User: A tryptophan on one of the target's helices stands out at this binding site. The target is a putative methyltransferase from Streptomyces, and its partner is an 86-residue minibinder.

Target: MNDLEIRRRVRELEPWVNDFVYNGVRYATASTRDYLLSQPPQERADAFFAAFPGAKRVLELGALEGADTLAMSGQPGVEILALEGREENLRRAEFVMEVHGVTNVELRLADVESMEFAGLGHFDATLCAGLLYHVQRPWELLADIGSVSDCLYLSTHYWGSSDGMTDLDGTRSTPSAKTTPSPRPAASASTCAGWTGRR

Starting binder: MEPPIVITQTGDDVLLILNPKYNLEEHIEEFEERKDEISDENAAKGILPILFYLLEYAELFNMTILPKQISAKGGEIWVLIRFERN

How do they meet?

Model: Every structure and outcome here is predicted, and none comes from measurement. The binder's fourth strand pairs with the target's backbone from Asp150 to Thr156, while its second helix lies against target Trp139 and its neighbours. Each round makes one binder replacement in the incumbent, the best design so far.

User: What would you expect from Phe83 to Asp?

Model: Expect far weaker binding. Phe83, late in the pairing strand, nestles against target Ile145, Gly146, Cys151 and Leu152. Aspartate yields no reliable pose, plausibly because a charge suits that nonpolar patch poorly.

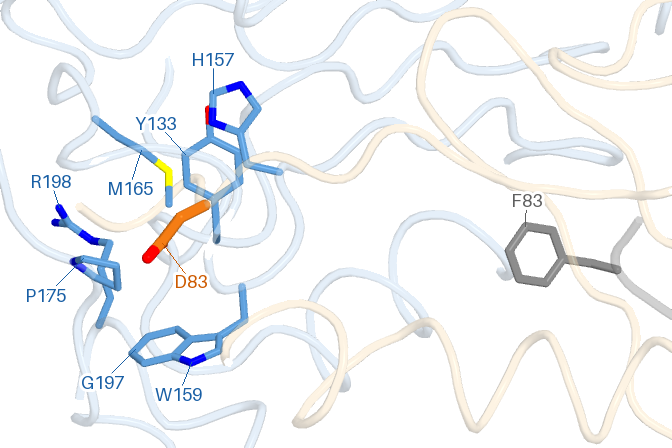
Phe83 to Asp overlaid on the starting pose, with the old side chain gray, the new one orange and target residues, including Tyr133, His157 and Trp159, blue. The close-ups each come from a single predicted structure, whose polar contacts are dashed; the text follows the consensus of the predictions, so the two can differ.

User: Would Ile77 to Thr be worth keeping?

Model: No, predicted binding declines sharply. Binder Ile77 pairs with the backbone of target Thr156 and leans on target Tyr158. The variant cannot be placed with confidence; smaller, polar threonine probably covers that ring less well.

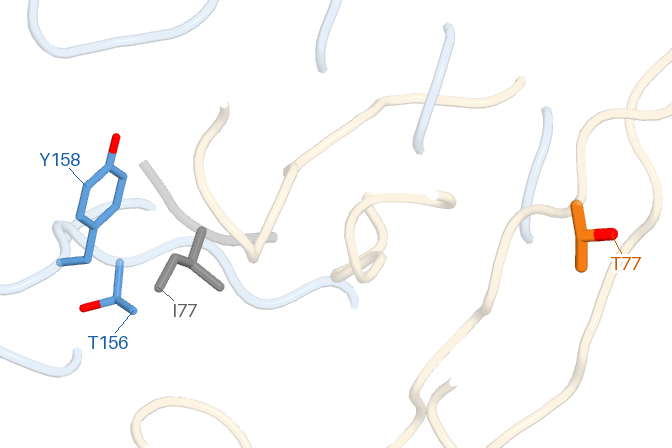
Ile77 to Thr overlaid on the starting pose, with target Thr156 and Tyr158.

User: Would Arg85 to Met hurt?

Model: No, no real effect is predicted. The strand's end trades a salt bridge with target Asp150 for a glancing contact with Gly146, so that charge pair seems dispensable.

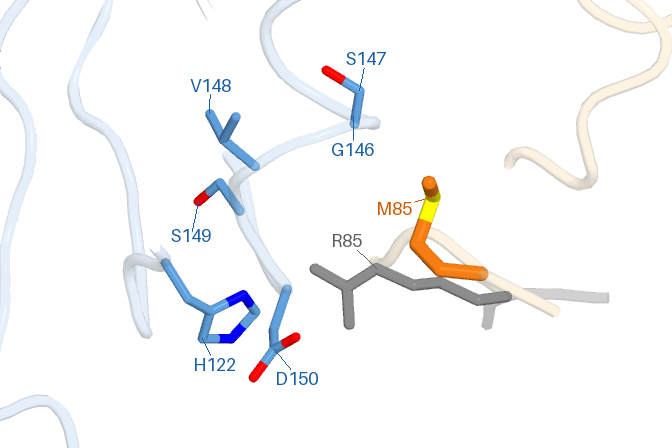
Arg85 to Met, with target Gly146, Ser149 and Asp150.

User: Which direction does binding move with Leu48 to Thr?

Model: Steeply downward, in the prediction. Leu48, on the binder's second helix, has no consistent target contact, and the variant has no reliable pose. Contacts don't explain this, though leucine may support the binder's own fold.

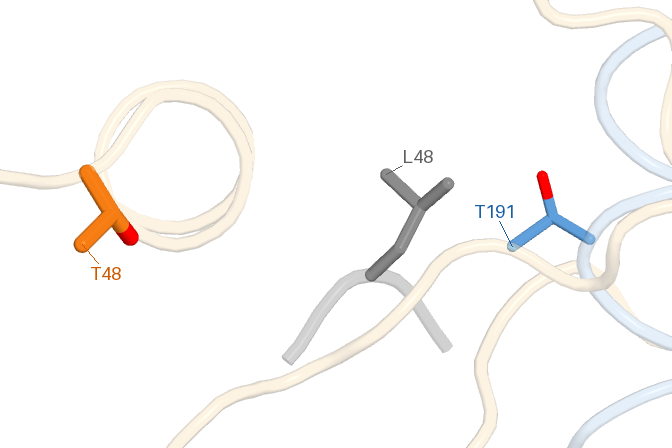
Leu48 to Thr overlaid on the starting pose, with target Thr191.

User: Is Pro49 to Glu neutral?

Model: No, it is predicted to be highly beneficial, and it becomes the incumbent. This helix position moves from target Trp195 to Met165 as the binder resettles. Binder Tyr53 exchanges hydrogen bonds to the backbone of target Pro138 and Trp139 for one to that of Leu168, and binder Ala72 reaches target Tyr158. Proline strains helices, so its removal may matter more than the new charge.

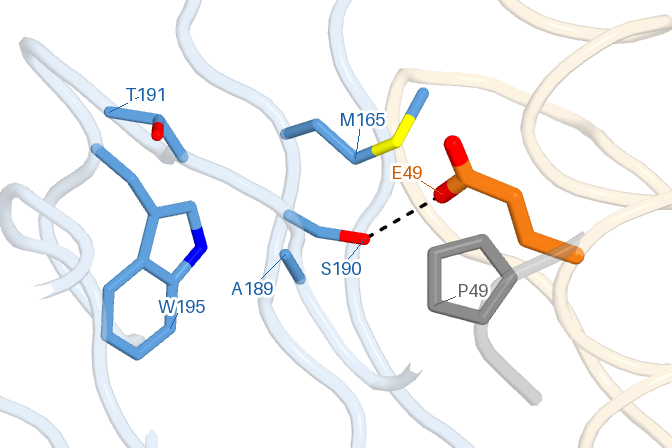
Pro49 to Glu, with target Met165 and Trp195.

User: What should I expect from Trp78 to Thr?

Model: Expect stronger binding, so Thr78 joins Glu49 in the incumbent. In mid-strand, the tryptophan spreads over target Arg44, Ala129, Tyr153, Leu154 and Ser155. Threonine keeps the Tyr153 contact and hydrogen-bonds to Ser155. The binder shifts, losing contact with target Leu168 while its Glu76 gains a salt bridge to target Arg44. A compact, strand-favoring side chain with a hydroxyl may fit better here.

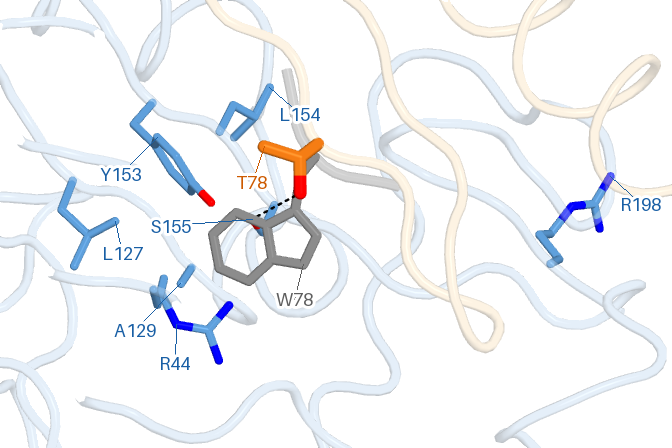
Trp78 to Thr, with target Arg44, Tyr153 and Ser155.

User: Is Gly74 to Asn worth adopting?

Model: Not especially; computed binding barely changes. Either residue in this binder loop only grazes target Leu37, so the incumbent stays.

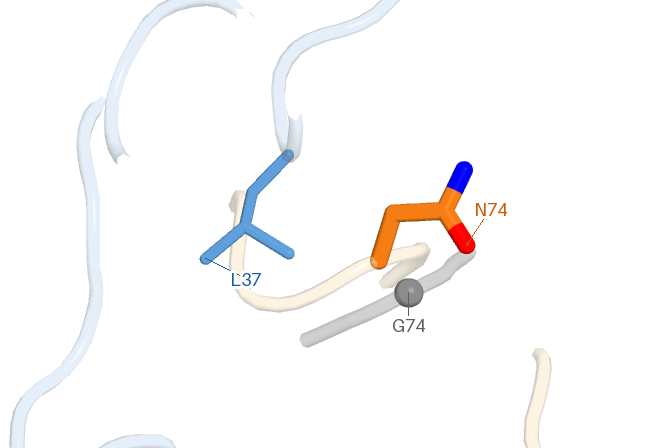
Gly74 to Asn, with target Leu37.

User: Would Gly74 to Pro hurt?

Model: Yes, it's predicted to hurt. The pose moves, and proline brushes target Tyr158 instead of Leu37, while the backbone of binder Lys73 gains a hydrogen bond to that tyrosine. Since asparagine is tolerated, the loop may need a backbone shape that glycine and asparagine allow but proline forbids.

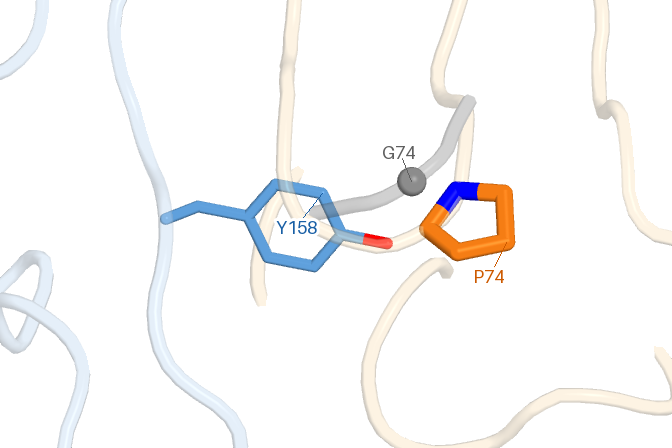
Gly74 to Pro, with target Tyr158.

User: Which way does binding go with Asn42 to Tyr?

Model: Nowhere; the prediction stays flat. On the binder's second helix, asparagine touches target Tyr158, Gly160 and Ser161. Tyrosine keeps the first two in an altered pose, and its ring brings no evident advantage.

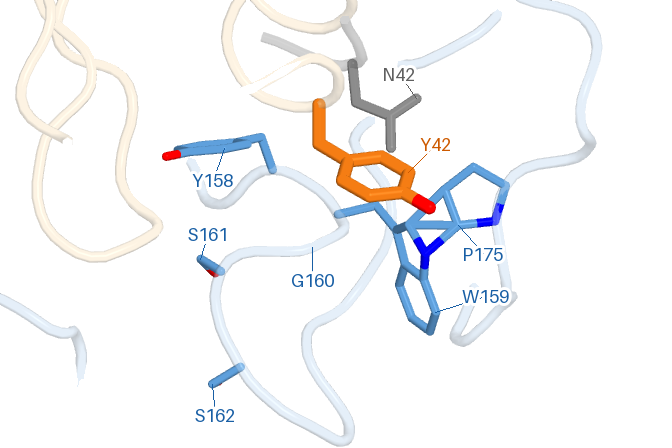
Asn42 to Tyr, with target Tyr158, Gly160 and Ser161.

User: Is Ile77 to Thr neutral in the present incumbent?

Model: No, it's predicted to be detrimental, though less severely than before. Threonine preserves the backbone pairing with target Thr156, but the contact with target Tyr158 disappears and the binder moves. That suggests the nonpolar side chain contributes something beyond strand pairing.

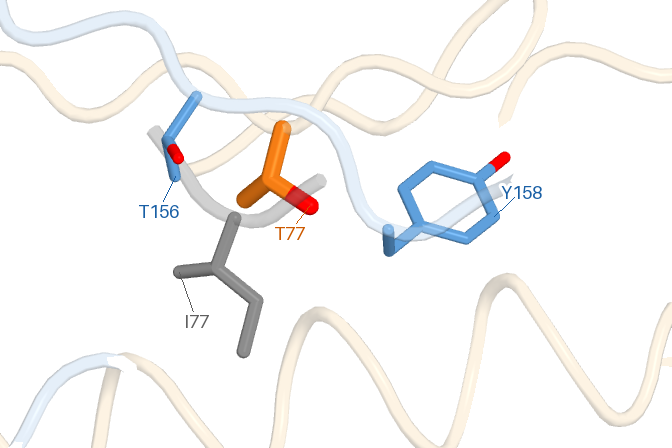
Ile77 to Thr, with target Thr156 and Tyr158.

User: What would you expect with Leu54 to Val?

Model: Expect weaker binding. Leucine on the binder's helix just reaches target Leu142, whereas valine makes no lasting contact. So faint a contact hardly explains the loss; valine's poorer fit to helices may contribute.

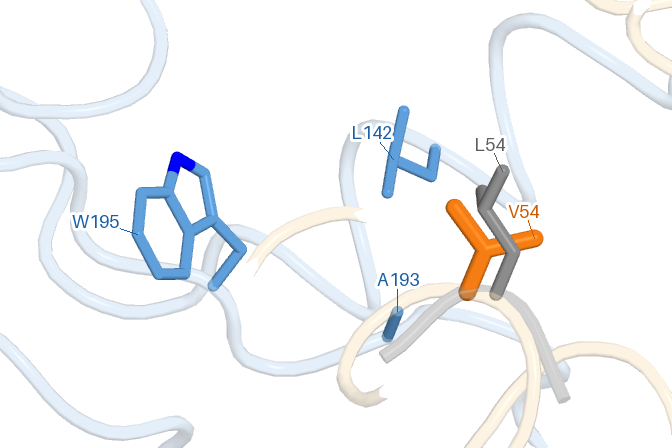
Leu54 to Val, with target Leu142, Ala193 and Trp195.

User: Would Glu76 to Leu be worth keeping?

Model: Not especially; modelled binding hardly moves. Early in the strand, leucine still rests on target His157 but gives up the salt bridge to target Arg44. The pose adjusts, and binder Tyr57 leaves target Trp139, at no apparent net cost.

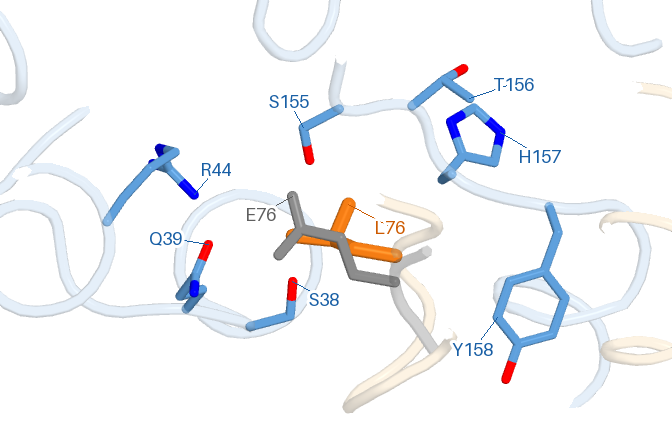
Glu76 to Leu, with target Arg44 and His157.

User: Would Glu76 to Phe do any harm?

Model: No, likely no real effect is the prediction. Phenylalanine also shifts the pose, keeping target His157 and losing the bridge to target Arg44. Charged, aliphatic and aromatic side chains all seem acceptable here, and glutamate stays.

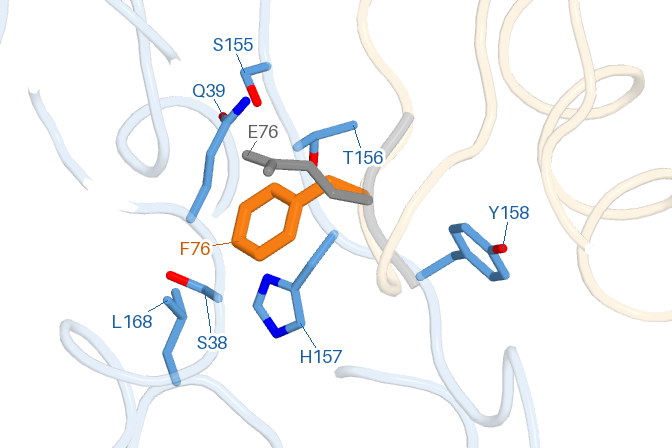
Glu76 to Phe, with target Ser38, Ser155 and His157.

User: Where does Arg82 to Tyr take binding?

Model: Nowhere, as computed. This strand position keeps target Cys151 and adds target Phe52 as the binder repositions, but the extra aromatic contact earns nothing overall.

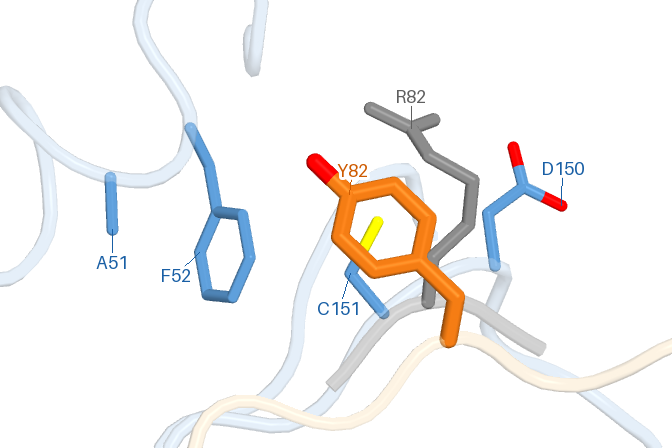
Arg82 to Tyr, with target Phe52 and Cys151.

User: Is Leu80 to Met neutral?

Model: Yes, it's predicted to be neutral. From the strand, leucine contacts target Ala51 and Tyr153, and methionine also reaches target Phe52. Binder Lys68 gains a hydrogen bond to the backbone of target Ala51, while binder Glu76 loses its salt bridge. One flexible nonpolar side chain seems to serve as well as the other.

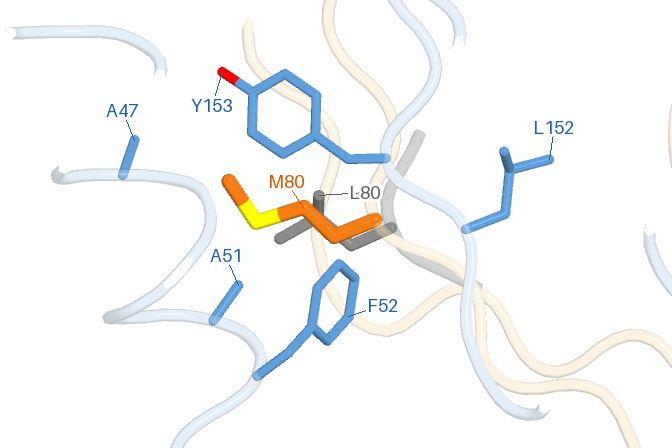
Leu80 to Met, with target Ala51, Phe52 and Tyr153.

User: What should I expect from Leu80 to Phe?

Model: Expect roughly unchanged binding. The ring adds target Ala47 and Phe52 to leucine's contacts, and a shift brings binder Thr78 snugly against target Ser155. Leucine apparently covers enough of this patch already, and it stays.

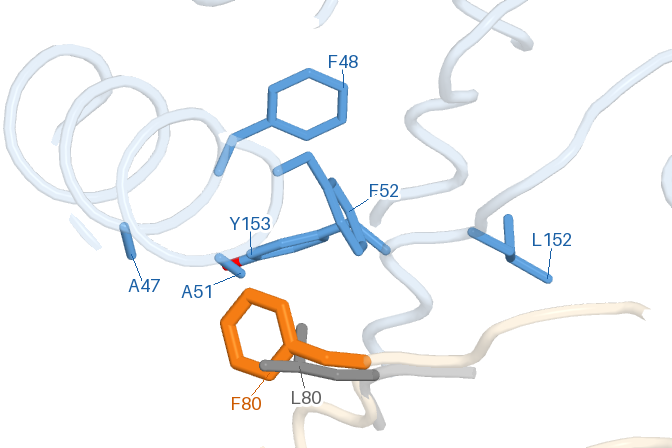
Leu80 to Phe, with target Ala47, Ala51, Phe52 and Tyr153.

User: If Tyr57 to Ala were adopted, would it be worth keeping?

Model: Yes, predicted binding improves greatly, making this the incumbent. On the binder's helix, tyrosine lies against target Trp139, Leu142 and Ala143, hydrogen-bonding to the backbone of the latter two. Alanine only touches Trp139 and Ala143. Binder Leu60 and Phe61 lose target Trp139, but binder Leu54 settles on target Leu142, and binder Val79 and Ile81 on target Leu154. Removing the bulky ring probably lets helix and strand seat more closely.

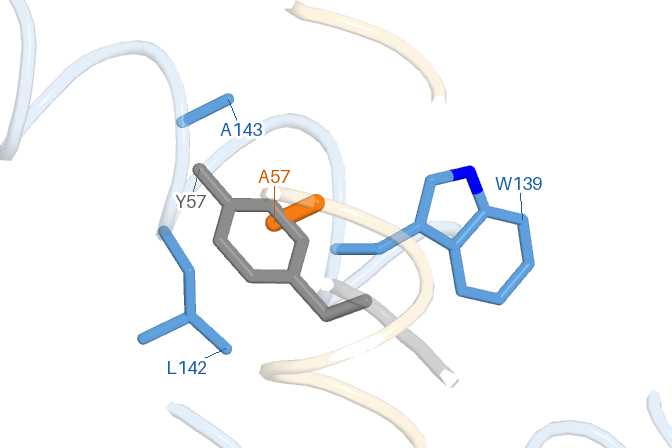
Tyr57 to Ala, with target Trp139, Leu142 and Ala143.

User: Which design ranks best overall?

Model: The one carrying Pro49 to Glu, Trp78 to Thr and Tyr57 to Ala. It is predicted to bind far better than the start, with a confidently modelled interface.

Final binder: MEPPIVITQTGDDVLLILNPKYNLEEHIEEFEERKDEISDENAAKGILEILFYLLEAAELFNMTILPKQISAKGGEITVLIRFERN

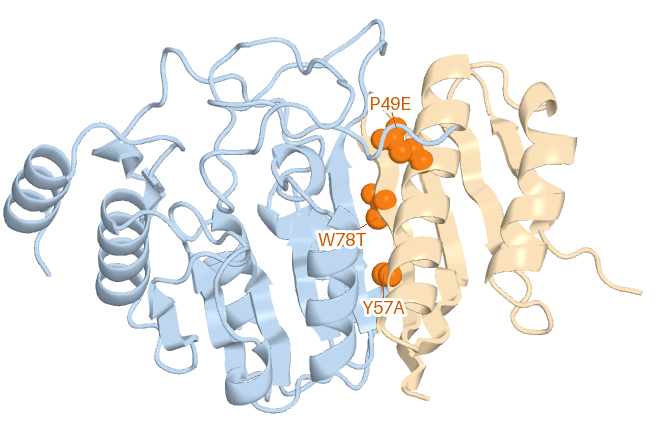
The whole final complex, with the target pale blue, the binder pale orange and side chains that differ from the start as orange spheres.

User: What does this target want from a binder?

Model: The predictions favor a strand whose Ile77, Val79, Ile81 and Phe83 pair with the backbone of target Thr156, Leu154, Leu152 and Asp150. They favor nonpolar side chains at binder position 77, against target Tyr158, and at 83, against target Ile145 and Leu152, with compact threonine preferred over tryptophan at 78. On the binder's helix, they favor small alanine at 57 beside target Trp139, glutamate over proline at 49, and leucine at 48 and 54.

Binder positions 42, 76, 80, 82 and 85 tolerate the replacements tried, with no predicted gain from added nonpolar surface. The predictions argue against aspartate at 83, threonine at 77, proline at loop position 74, and the beta-branched threonine at 48 or valine at 54 in the helix.